A phenylalanine on one of its helices, met by aromatic rings from both antibody chains, marks this site on the peptidase M22 glycoprotease YdiC from an unclassified member of the Microgenomates group. All structures here are modeled, and every effect on binding is a prediction rather than a measurement.

Target sequence: MRLYIDTSSNLSTTVSLGRKTLEIDTKESHSQVVIQSINKLLGHTPKNLSKLSEVRVNVGPGSFTGLRVGVAIANTLGFVLGIKVNGKKLLNSPPIEPKYQ

Starting antibody Fv: VH: DVQLQESGPSLVKPSQTLSLTCSVTGDSIDKPNVSWIRKFPGNRLEYMGFVEKNGKWYYNPSLKSRISITRDTSKNQYYLDLNSVTTEDTATYYCANYPSAYWGQGTLVTVSA VL: DIVLTQSPATLSVTPGNSVSLSCRASQSLGFFLHWYQQKSHESPRLLIKYAAELQSGIPSRFSGSGSGTDFTLSINSVETEDFGMYFCQQVMPRHFTFGGGTKLEIK

Folding the sequences together gives this model.
């Protein structure tokens, strides 16, 4: 399964797991919205965490602050779960960086 | 299995640099990334930082001005340097692998005049 | 700046009885919380990953539950080897903060 994270907008946060997508207005911090969305998409159980094989994250263009949050969460997931982020295994490569433009 | 062993001085004077080595052996050696964690008197644990294969990854913000974590992959050794120590840095220092399944024995470091 | 609050600070139990240890986070962690055990004169060992996933080699009397801000480590039928310190750790977002610990001791 592939997780997708997009925090490029200050107005909303998008998180997808496979074909299921949540788009949430950013009333709280981006990080809390992303974490809560992951929990909801997993059906409120960690049983499917081990089935994640990759995280994809939008690196830009977009909100500088929003991009940094999404990229930080994606890199942390890659580290903690030992999975690829944007096609790269982070234990063997530098962290993913946002594109600043 | 992976085995980790901390080594270094047990006594350091205030204002000096605390330098520790973590030696890693075992069959996961091509992938090991090492975290440093310390346990204060009173049983409080603190995550200090993590180094990945190609350089530093993360330092605890409370330590970032004083800490350096490095490695020598040819020797399978990971190094912790903590500058300008005070008596509040007295703790048992551990190294652990990712995802912290294997921990070293720990080494007690006392900072005292 | 996530704070993990473990309660109780000390829990006395007679072997054979069951206990629950609490870890509460100041912000939602989702499932991203680990539990560790540290016996006297030993290094910490990982018990539970991601709130509920039992680490390989850990007895099935240990279990974890919860998500978000409230997490529980349960020990069914405590054995004498289980006495010691128990710590929770957040692993999302960054900083990997530990809770203050719960001491499990013989009653």
């Amino acid at each position: 399964m592939r997780l997708y994270i997009d925090t490029s907008s200050n107005l909303s946060t998008t998180v997808s797991l496979g074909r299921k997508t949540l788009e949430i207005d950013t009333k709280e911090s981006h990080s809390q919205v992303v974490i809560q969305s992951i929990n909801k998409l997993l059906g409120h159980t960690p049983k499917n965490l081990s089935k994640l094989s990759e995280v994809r994250v939008n690196v830009g263009p977009g909100s500088f602050t929003g991009l940094r949050v999404g990229v930080a969460i994606a890199n942390t997931l890659g580290f903690v779960l030992g999975i690829k982020v944007n096609g790269k295994k982070l234990l063997n490569s530098p962290p993913i960086e946002p594109k600043y433009q | 299995d992976v085995q980790l062993q901390e080594s270094g001085p047990s006594l350091v004077k205030p204002s000096q640099t605390l330098s520790l080595t973590c030696s890693v052996t075992g069959d996961s050696i091509d992938k090991p990334n090492v975290s440093w964690i310390r346990k204060f008197p009173g049983n409080r644990l603190e995550y200090m930082g993590f180094v990945e294969k190609n350089g530093k990854w993360y330092y605890n913000p409370s330590l970032k001005s004083r800490i350096s974590i490095t490695r020598d992959t040819s020797k399978n050794q990971y190094y912790l340097d903590l500058n300008s120590v005070t008596t509040e840095d007295t703790a048992t220092y551990y190294c652990a692998n990712y995802p912290s399944a294997y921990w070293g024995q720990g080494t007690l470091v006392t900072v005292s005049a | 700046d996530i704070v993990l609050t473990q309660s109780p600070a000390t829990l006395s139990v007679t072997p054979g009885n069951s206990v629950s240890l609490s870890c509460r986070a100041s912000q939602s962690l989702g499932f991203f919380l680990h539990w560790y055990q540290q016996k006297s004169h030993e290094s910490p060992r990982l018990l539970i990953k991601y709130a509920a996933e039992l680490q390989s080699g850990i007895p099935s009397r240990f279990s974890g539950s919860g998500s978000g801000t409230d997490f529980t480590l349960s020990i069914n039928s405590v054995e004498t080897e289980d006495f010691g310190m128990y710590f929770c750790q957040q692993v999302m977002p960054r900083h990997f903060t530990f809770g203050g610990g719960t001491k499990l001791e013989i009653k």

Numbering runs sequentially along each chain. Antibody residues are labeled heavy or light, and all others belong to the target.

That phenylalanine, Phe79, lies against heavy Phe50, heavy Tyr98 and light Phe96. Light Phe31, light Phe32, light Tyr50 and light Met92 cover a largely nonpolar surface that includes Ile35, Ile38, Leu49, Leu77 and Val80. This design is the first lead.

## Mutant 1

The binder with heavy N54R + light L29M + light F32N is predicted to bind far less avidly than the current lead. No reliable complex emerges. In CDR-L1, light Phe32 rests on Ile38, Leu49 and Leu77, whereas the other replaced residues only graze the target. Putting a small amide against that hydrophobic patch is the likeliest cause, though it is not isolated.

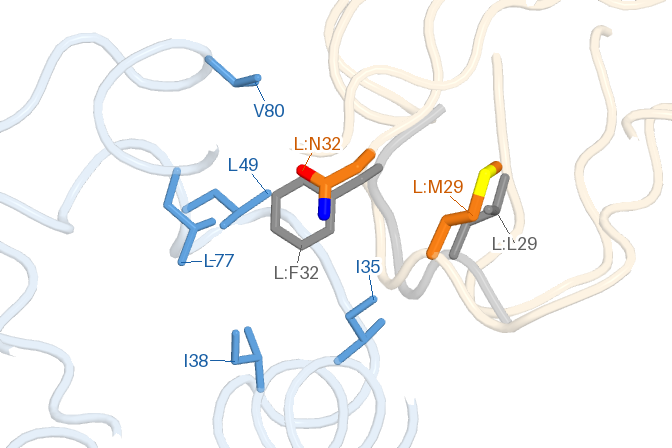
Light F32N + L29M overlaid on the lead's pose near Ile35, Ile38, Leu49 and Leu77, with old side chains gray, new ones orange and target residues blue. In every panel, a dashed line is a polar contact in that particular model; the text counts only contacts that most of the models share.

## Mutant 2

When heavy N33Y is applied, predicted binding stays about the same. In CDR-H1, the asparagine only brushes Leu91, while tyrosine lies against Phe79, Leu90 and Leu91. The added contacts bring no evident benefit, and the lead is unchanged.

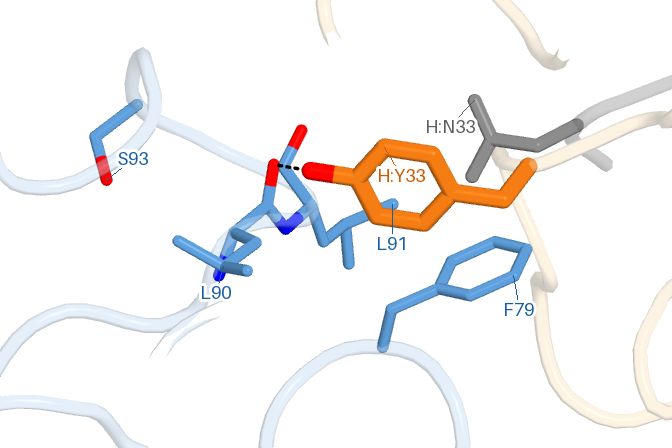
Heavy N33Y with target Phe79, Leu90 and Leu91.

## Mutant 3

For heavy F50L + light F32Y + light V91A, the computed verdict is a severely impaired binder. The mutant cannot be placed on the target with confidence. Its replacements shrink the side chains facing Phe79 and Val80 and bring a hydroxyl toward Ile38, Leu49 and Leu77. Any of these could disturb the nonpolar fit.

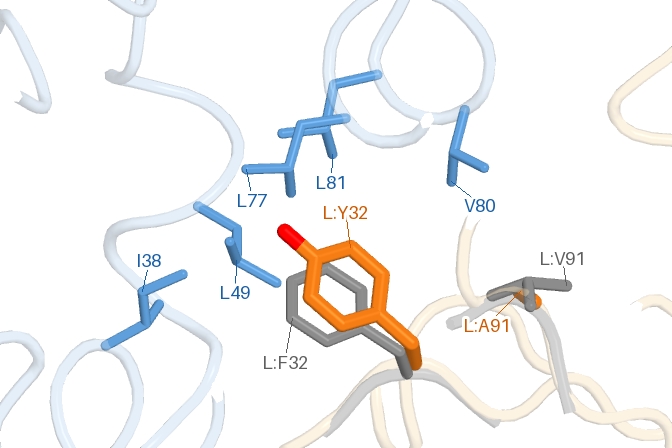
Light F32Y + V91A overlaid on the lead's pose near target Ile38, Leu49, Leu77 and Val80.

## Mutant 4

With heavy E52N + K56Y, the binder is expected to bind more avidly than the current lead. In CDR-H2, a glutamate that skims the target becomes an asparagine hydrogen-bonded to the Leu90 backbone, and a lysine without a steady partner becomes a tyrosine against Pro95. Heavy Asn54 also gains contact with Asn92. An amide can donate a hydrogen bond where a carboxylate cannot, and aromatic rings pair well with proline, so either may help. Both are carried forward.

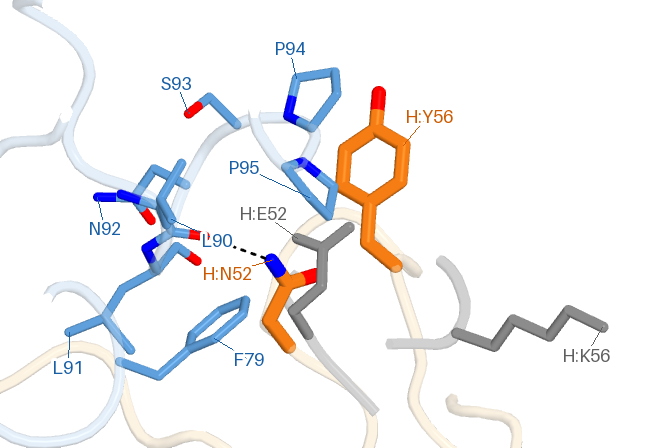
Heavy E52N + K56Y with target Phe79 and Leu90 through Pro95.

## Mutant 5

Applying heavy F50Y + light Q27R is predicted to weaken binding. Heavy Tyr50 still meets Phe79, while light Arg27 rests against Gln32 without the glutamine's hydrogen bond. The cost may lie in that lost bond or in accommodating the new hydroxyl.

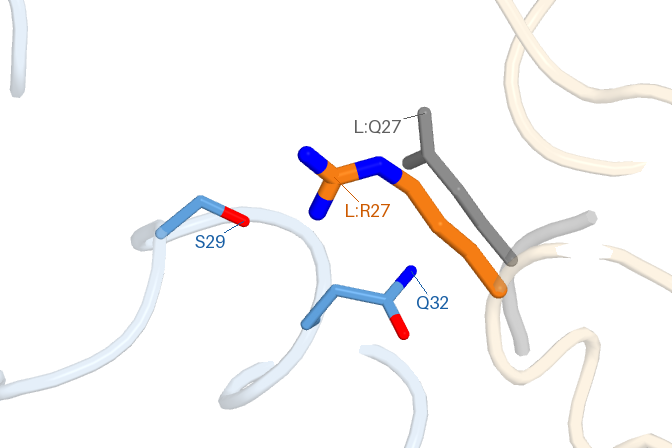
Light Q27R with target Ser29 and Gln32.

## Mutant 6

The heavy Y56W + light Q27N mutant is modeled as a roughly equivalent binder. Tryptophan reaches beyond Pro95 to Asn75, Phe79 and Leu90, but the shorter light Asn27 touches Gln32 without the hydrogen bond, and heavy Tyr98 leaves Val80. Gains and losses may cancel, and neither replacement is kept.

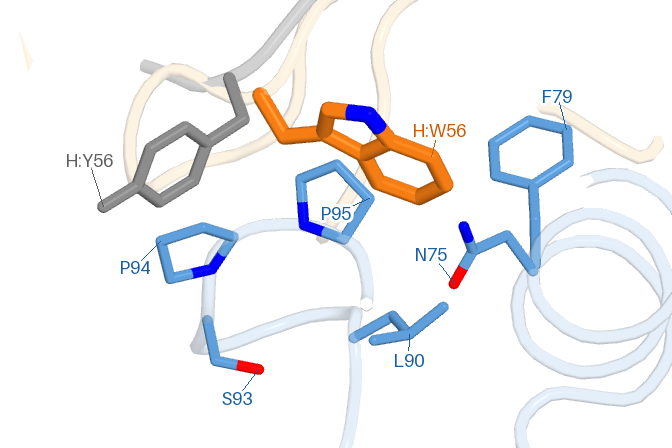
Heavy Y56W with target Asn75, Phe79, Leu90 and Pro95.

## Mutant 7

The binder with light L29Y is predicted to bind less avidly than the current lead. Tyrosine presses on Ile35, which leucine only grazes, and light Ser67 gains a hydrogen bond to Asn39. However, the backbone of light Ser28 loses its bond to Gln32, suggesting that the larger ring shifts CDR-L1.

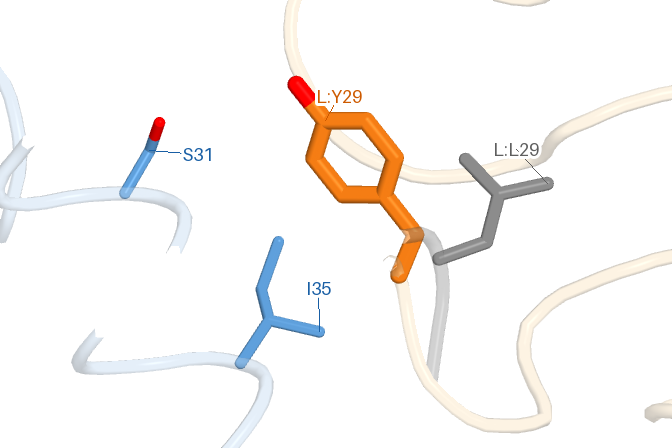
Light L29Y with target Ser31 and Ile35.

## Mutant 8

When heavy P99R is applied, modeled binding strengthens. The CDR-H3 proline brushes Val80, and arginine makes similarly faint contact from Phe79 through Gly82. Neighboring heavy Tyr98 trades Val80 for Leu91, and light Gln27 loses its bond to Gln32. These contacts do not clearly explain the gain, but the mutant becomes the current lead.

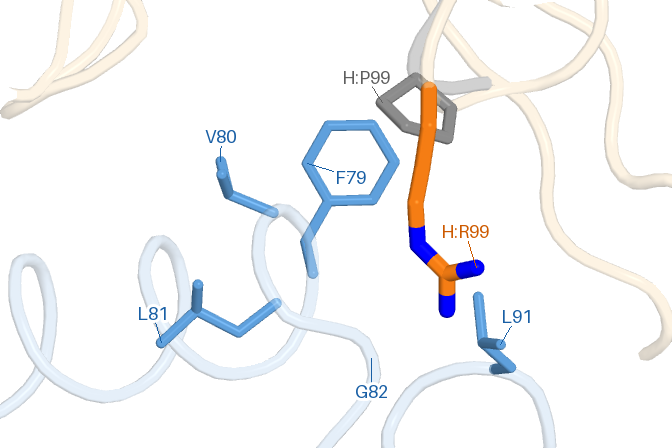
Heavy P99R with target Phe79 through Gly82 and Leu91.

## Mutant 9

For heavy N33L + heavy N54S + light V91L, the computed verdict is an improved binder. Heavy Leu33 keeps the Leu91 contact and adds Phe79. Heavy Ser54 lies against Ser93, giving up a hydrogen bond to the Asn92 backbone, and light Leu91 retains valine's contact with Val80. Elsewhere, light Gln27 regains its bond to Gln32. A better hydrophobic match around Phe79 and Val80 is plausible, although no replacement can be singled out. All three are kept.

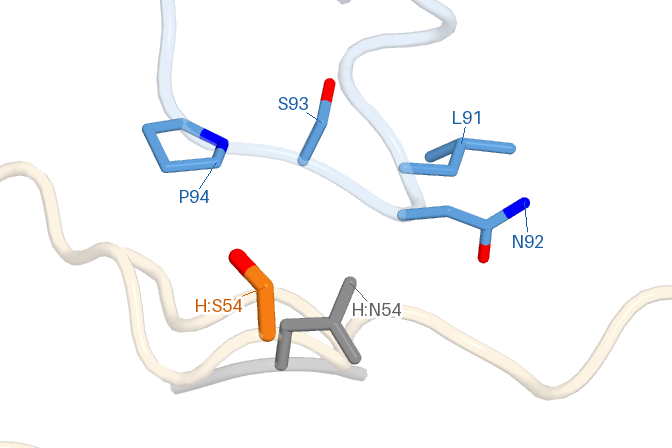
Heavy N54S with target Leu91 through Pro94.

## Mutant 10

With light F31Y + P93N, the binder is expected to bind far less avidly than the current lead. Light Tyr31 hydrogen-bonds to the backbone of His44 and Thr45 but abandons Leu42 and Leu49. In CDR-L3, asparagine loses proline's contact with Ile35 and its backbone bond to Thr76, while light Met92 withdraws from Thr76 and Leu77. The new polar bonds apparently cannot repay the lost packing.

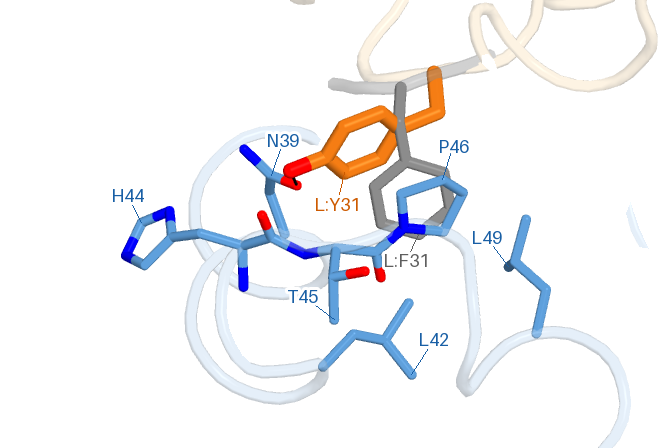
Light F31Y with target Leu42, His44, Thr45 and Leu49.

## Mutant 11

Applying light G30L is predicted to weaken binding sharply. Glycine scarcely meets Ile35 and Asn39, whereas leucine lies against both and Ile38. Yet light Phe31 loses Leu42, light Tyr50 loses Pro46, and light Pro93 loses its bond to Thr76. Glycine probably permits a close approach or loop shape that a bulky residue disrupts.

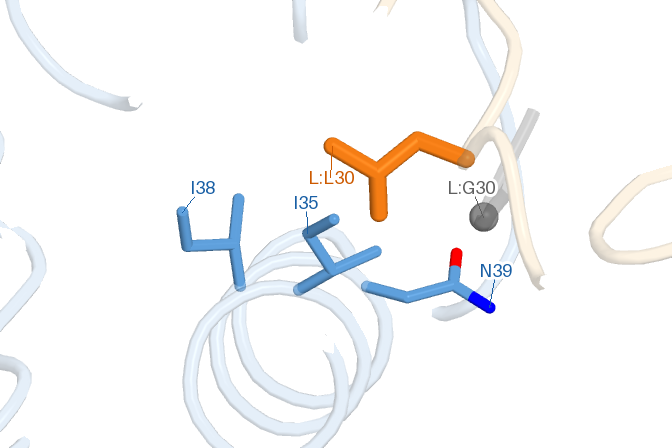
Light G30L with target Ile35, Ile38 and Asn39.

## Mutant 12

The light F31Y + A52D + R94L mutant is modeled as a greatly impaired binder. Light Tyr31 again exchanges Leu42 and Leu49 for bonds to the target backbone. Light Asp52 puts a charge where alanine meets Pro46, and light Leu94 settles on Thr76, whereas arginine skims Ala72. The recurring loss of leucine contacts casts suspicion on the tyrosine without isolating it.

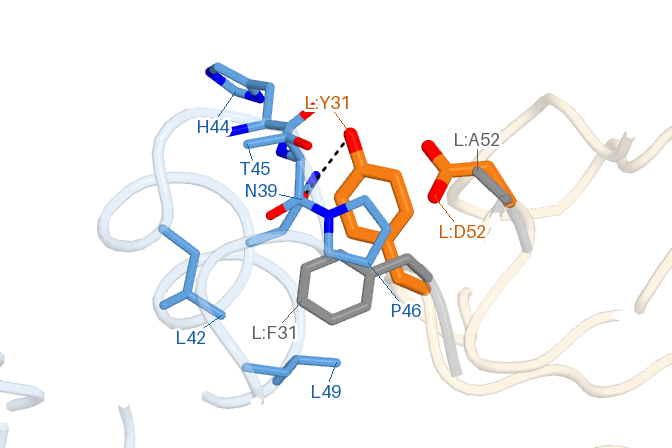
Light F31Y + A52D with target Leu42, His44, Thr45, Pro46 and Leu49.

## Mutant 13

The binder with light G30L + F31Y is predicted to bind much less avidly than the current lead. Leucine again meets Ile35, Ile38 and Asn39, while tyrosine bonds to Asn39, His44 and Thr45 and leaves Leu42 and Leu49. The hydrogen bonds from CDR-L1 to Gln32 also disappear. Light G30L alone could account for this outcome, and tyrosine does not rescue it.

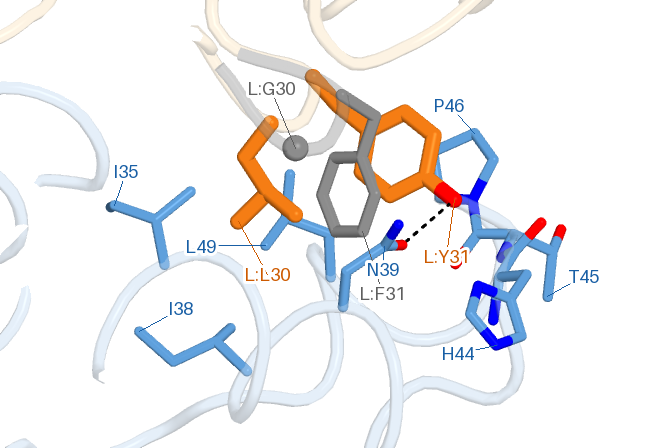
Light G30L + F31Y with target Ile35, Ile38, Asn39, His44 and Thr45.

## Mutant 14

When heavy P32G + light R94L is applied, predicted binding is essentially unchanged, and the lead stays. Heavy position 32 has no steady contact either way, and light position 94 shifts a glancing contact from Ala72 to Thr76. Both seem peripheral. The bond from light Pro93 to Thr76 is lost here too, so its loss alone is unlikely to explain the earlier large declines.

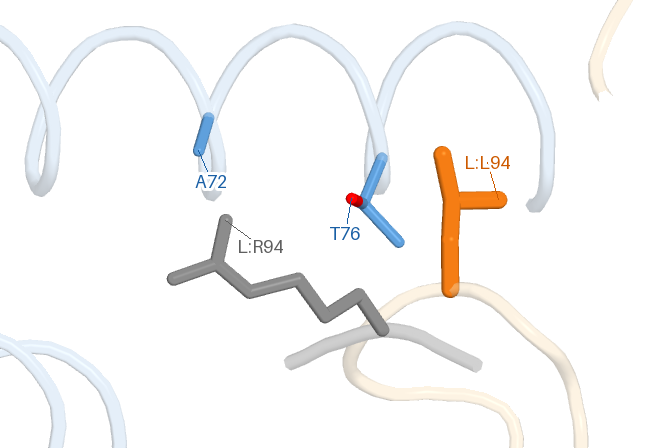
Light R94L with target Ala72 and Thr76.

## Mutant 15

For heavy P32G + light G30L + light M92L, the computed verdict is a severely impaired binder. Heavy Gly32 only brushes Leu91, and light Leu30 again presses on Ile35, Ile38 and Asn39. Flexible light Met92 spans Ile35, Ile73, Thr76 and Leu77, but the shorter, branched leucine reaches only Ile35. That loss may compound the effect of light G30L.

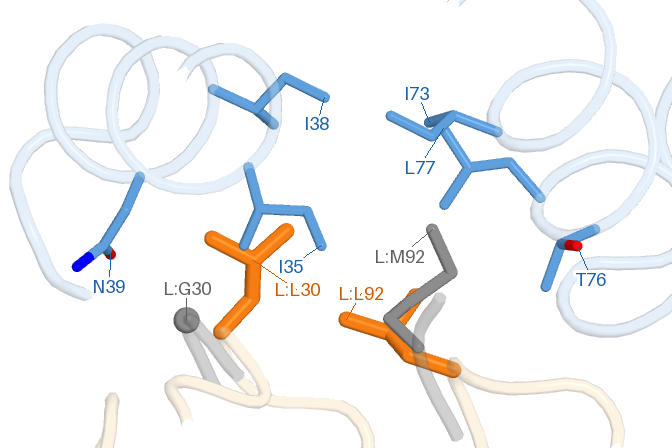
Light G30L + M92L with target Ile35, Asn39, Ile73, Thr76 and Leu77.

## Mutant 16

With heavy Y56E + light S28Y, the binder is expected to bind more avidly than the current lead. Light Tyr28 keeps serine's backbone bond to Gln32 and contact with Gln36, extends over Ile35 and Asn39, and hydrogen-bonds to Asn39. A ring tipped with a hydroxyl suits this partly polar helix face. Heavy Glu56 lets go of Pro95, while heavy Trp57 gains Asn75, Phe79 and Leu90. Either chain may supply the benefit, and both replacements are kept.

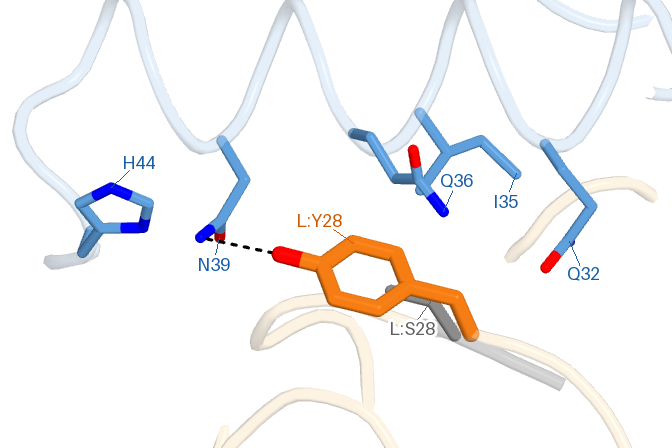
Light S28Y with target Gln32, Ile35, Gln36 and Asn39.

## Mutant 17

Applying light G30R + L91E is predicted to weaken binding greatly. No dependable bound structure is obtained, so only the old contacts offer clues. Arginine demands room where glycine sits beside Ile35 and Asn39, and glutamate puts a charge in place of a hydrophobic partner for Val80. Either could be disruptive.

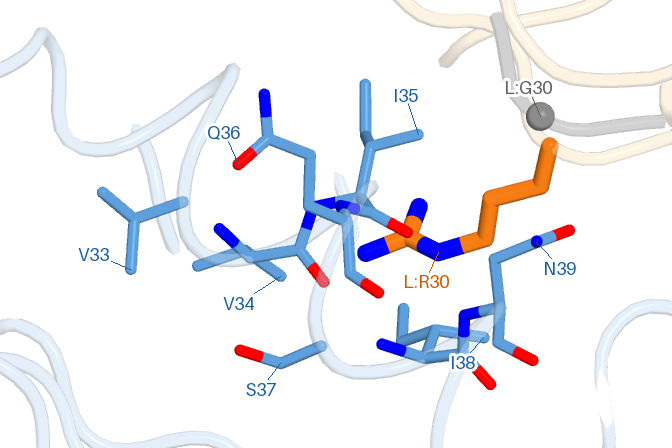
Light G30R overlaid on the lead's pose near target Val33 through Asn39.

## The resulting design

The best design overall is mutant 16: VH: DVQLQESGPSLVKPSQTLSLTCSVTGDSIDKPLVSWIRKFPGNRLEYMGFVNKSGEWYYNPSLKSRISITRDTSKNQYYLDLNSVTTEDTATYYCANYRSAYWGQGTLVTVSA VL: DIVLTQSPATLSVTPGNSVSLSCRASQYLGFFLHWYQQKSHESPRLLIKYAAELQSGIPSRFSGSGSGTDFTLSINSVETEDFGMYFCQQLMPRHFTFGGGTKLEIK

It carries heavy N33L + E52N + N54S + K56E + P99R and light S28Y + V91L. Its interface is modeled with confidence, and it is predicted to bind far better than the starting antibody.

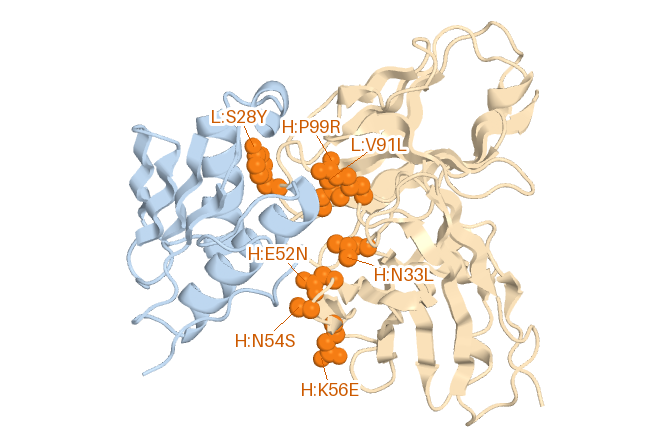
The final complex, with the target pale blue, the binder pale orange and side chains that differ from the start as orange spheres.

The predictions favor a hydrophobic center. Heavy Leu33, heavy Phe50, heavy Trp57, heavy Tyr98 and light Phe96 surround Phe79, while light Leu91 and light Tyr50 cover Val80. Light Phe31 reaches Leu42 and Leu49, light Phe32 meets Ile38 and Leu77, and light Met92 bridges Ile35 and the helix bearing Ile73.

At the edges, they favor polar groups with defined partners: heavy Asn52 against the backbone of Leu90 and Ser93, and light Tyr28 against Asn39, although each arrives with another replacement. Arginine is preferred to proline at heavy position 99, for reasons the contacts leave open.

They argue most directly against added bulk at light Gly30 and against tyrosine at light position 29. Combined mutants also suggest avoiding polar groups at light positions 31, 32 and 91, and leaving heavy Phe50 and light Met92 in place. Extra contacts alone do not ensure better predicted binding, and the favored designs extend the edges while keeping the nonpolar center covered.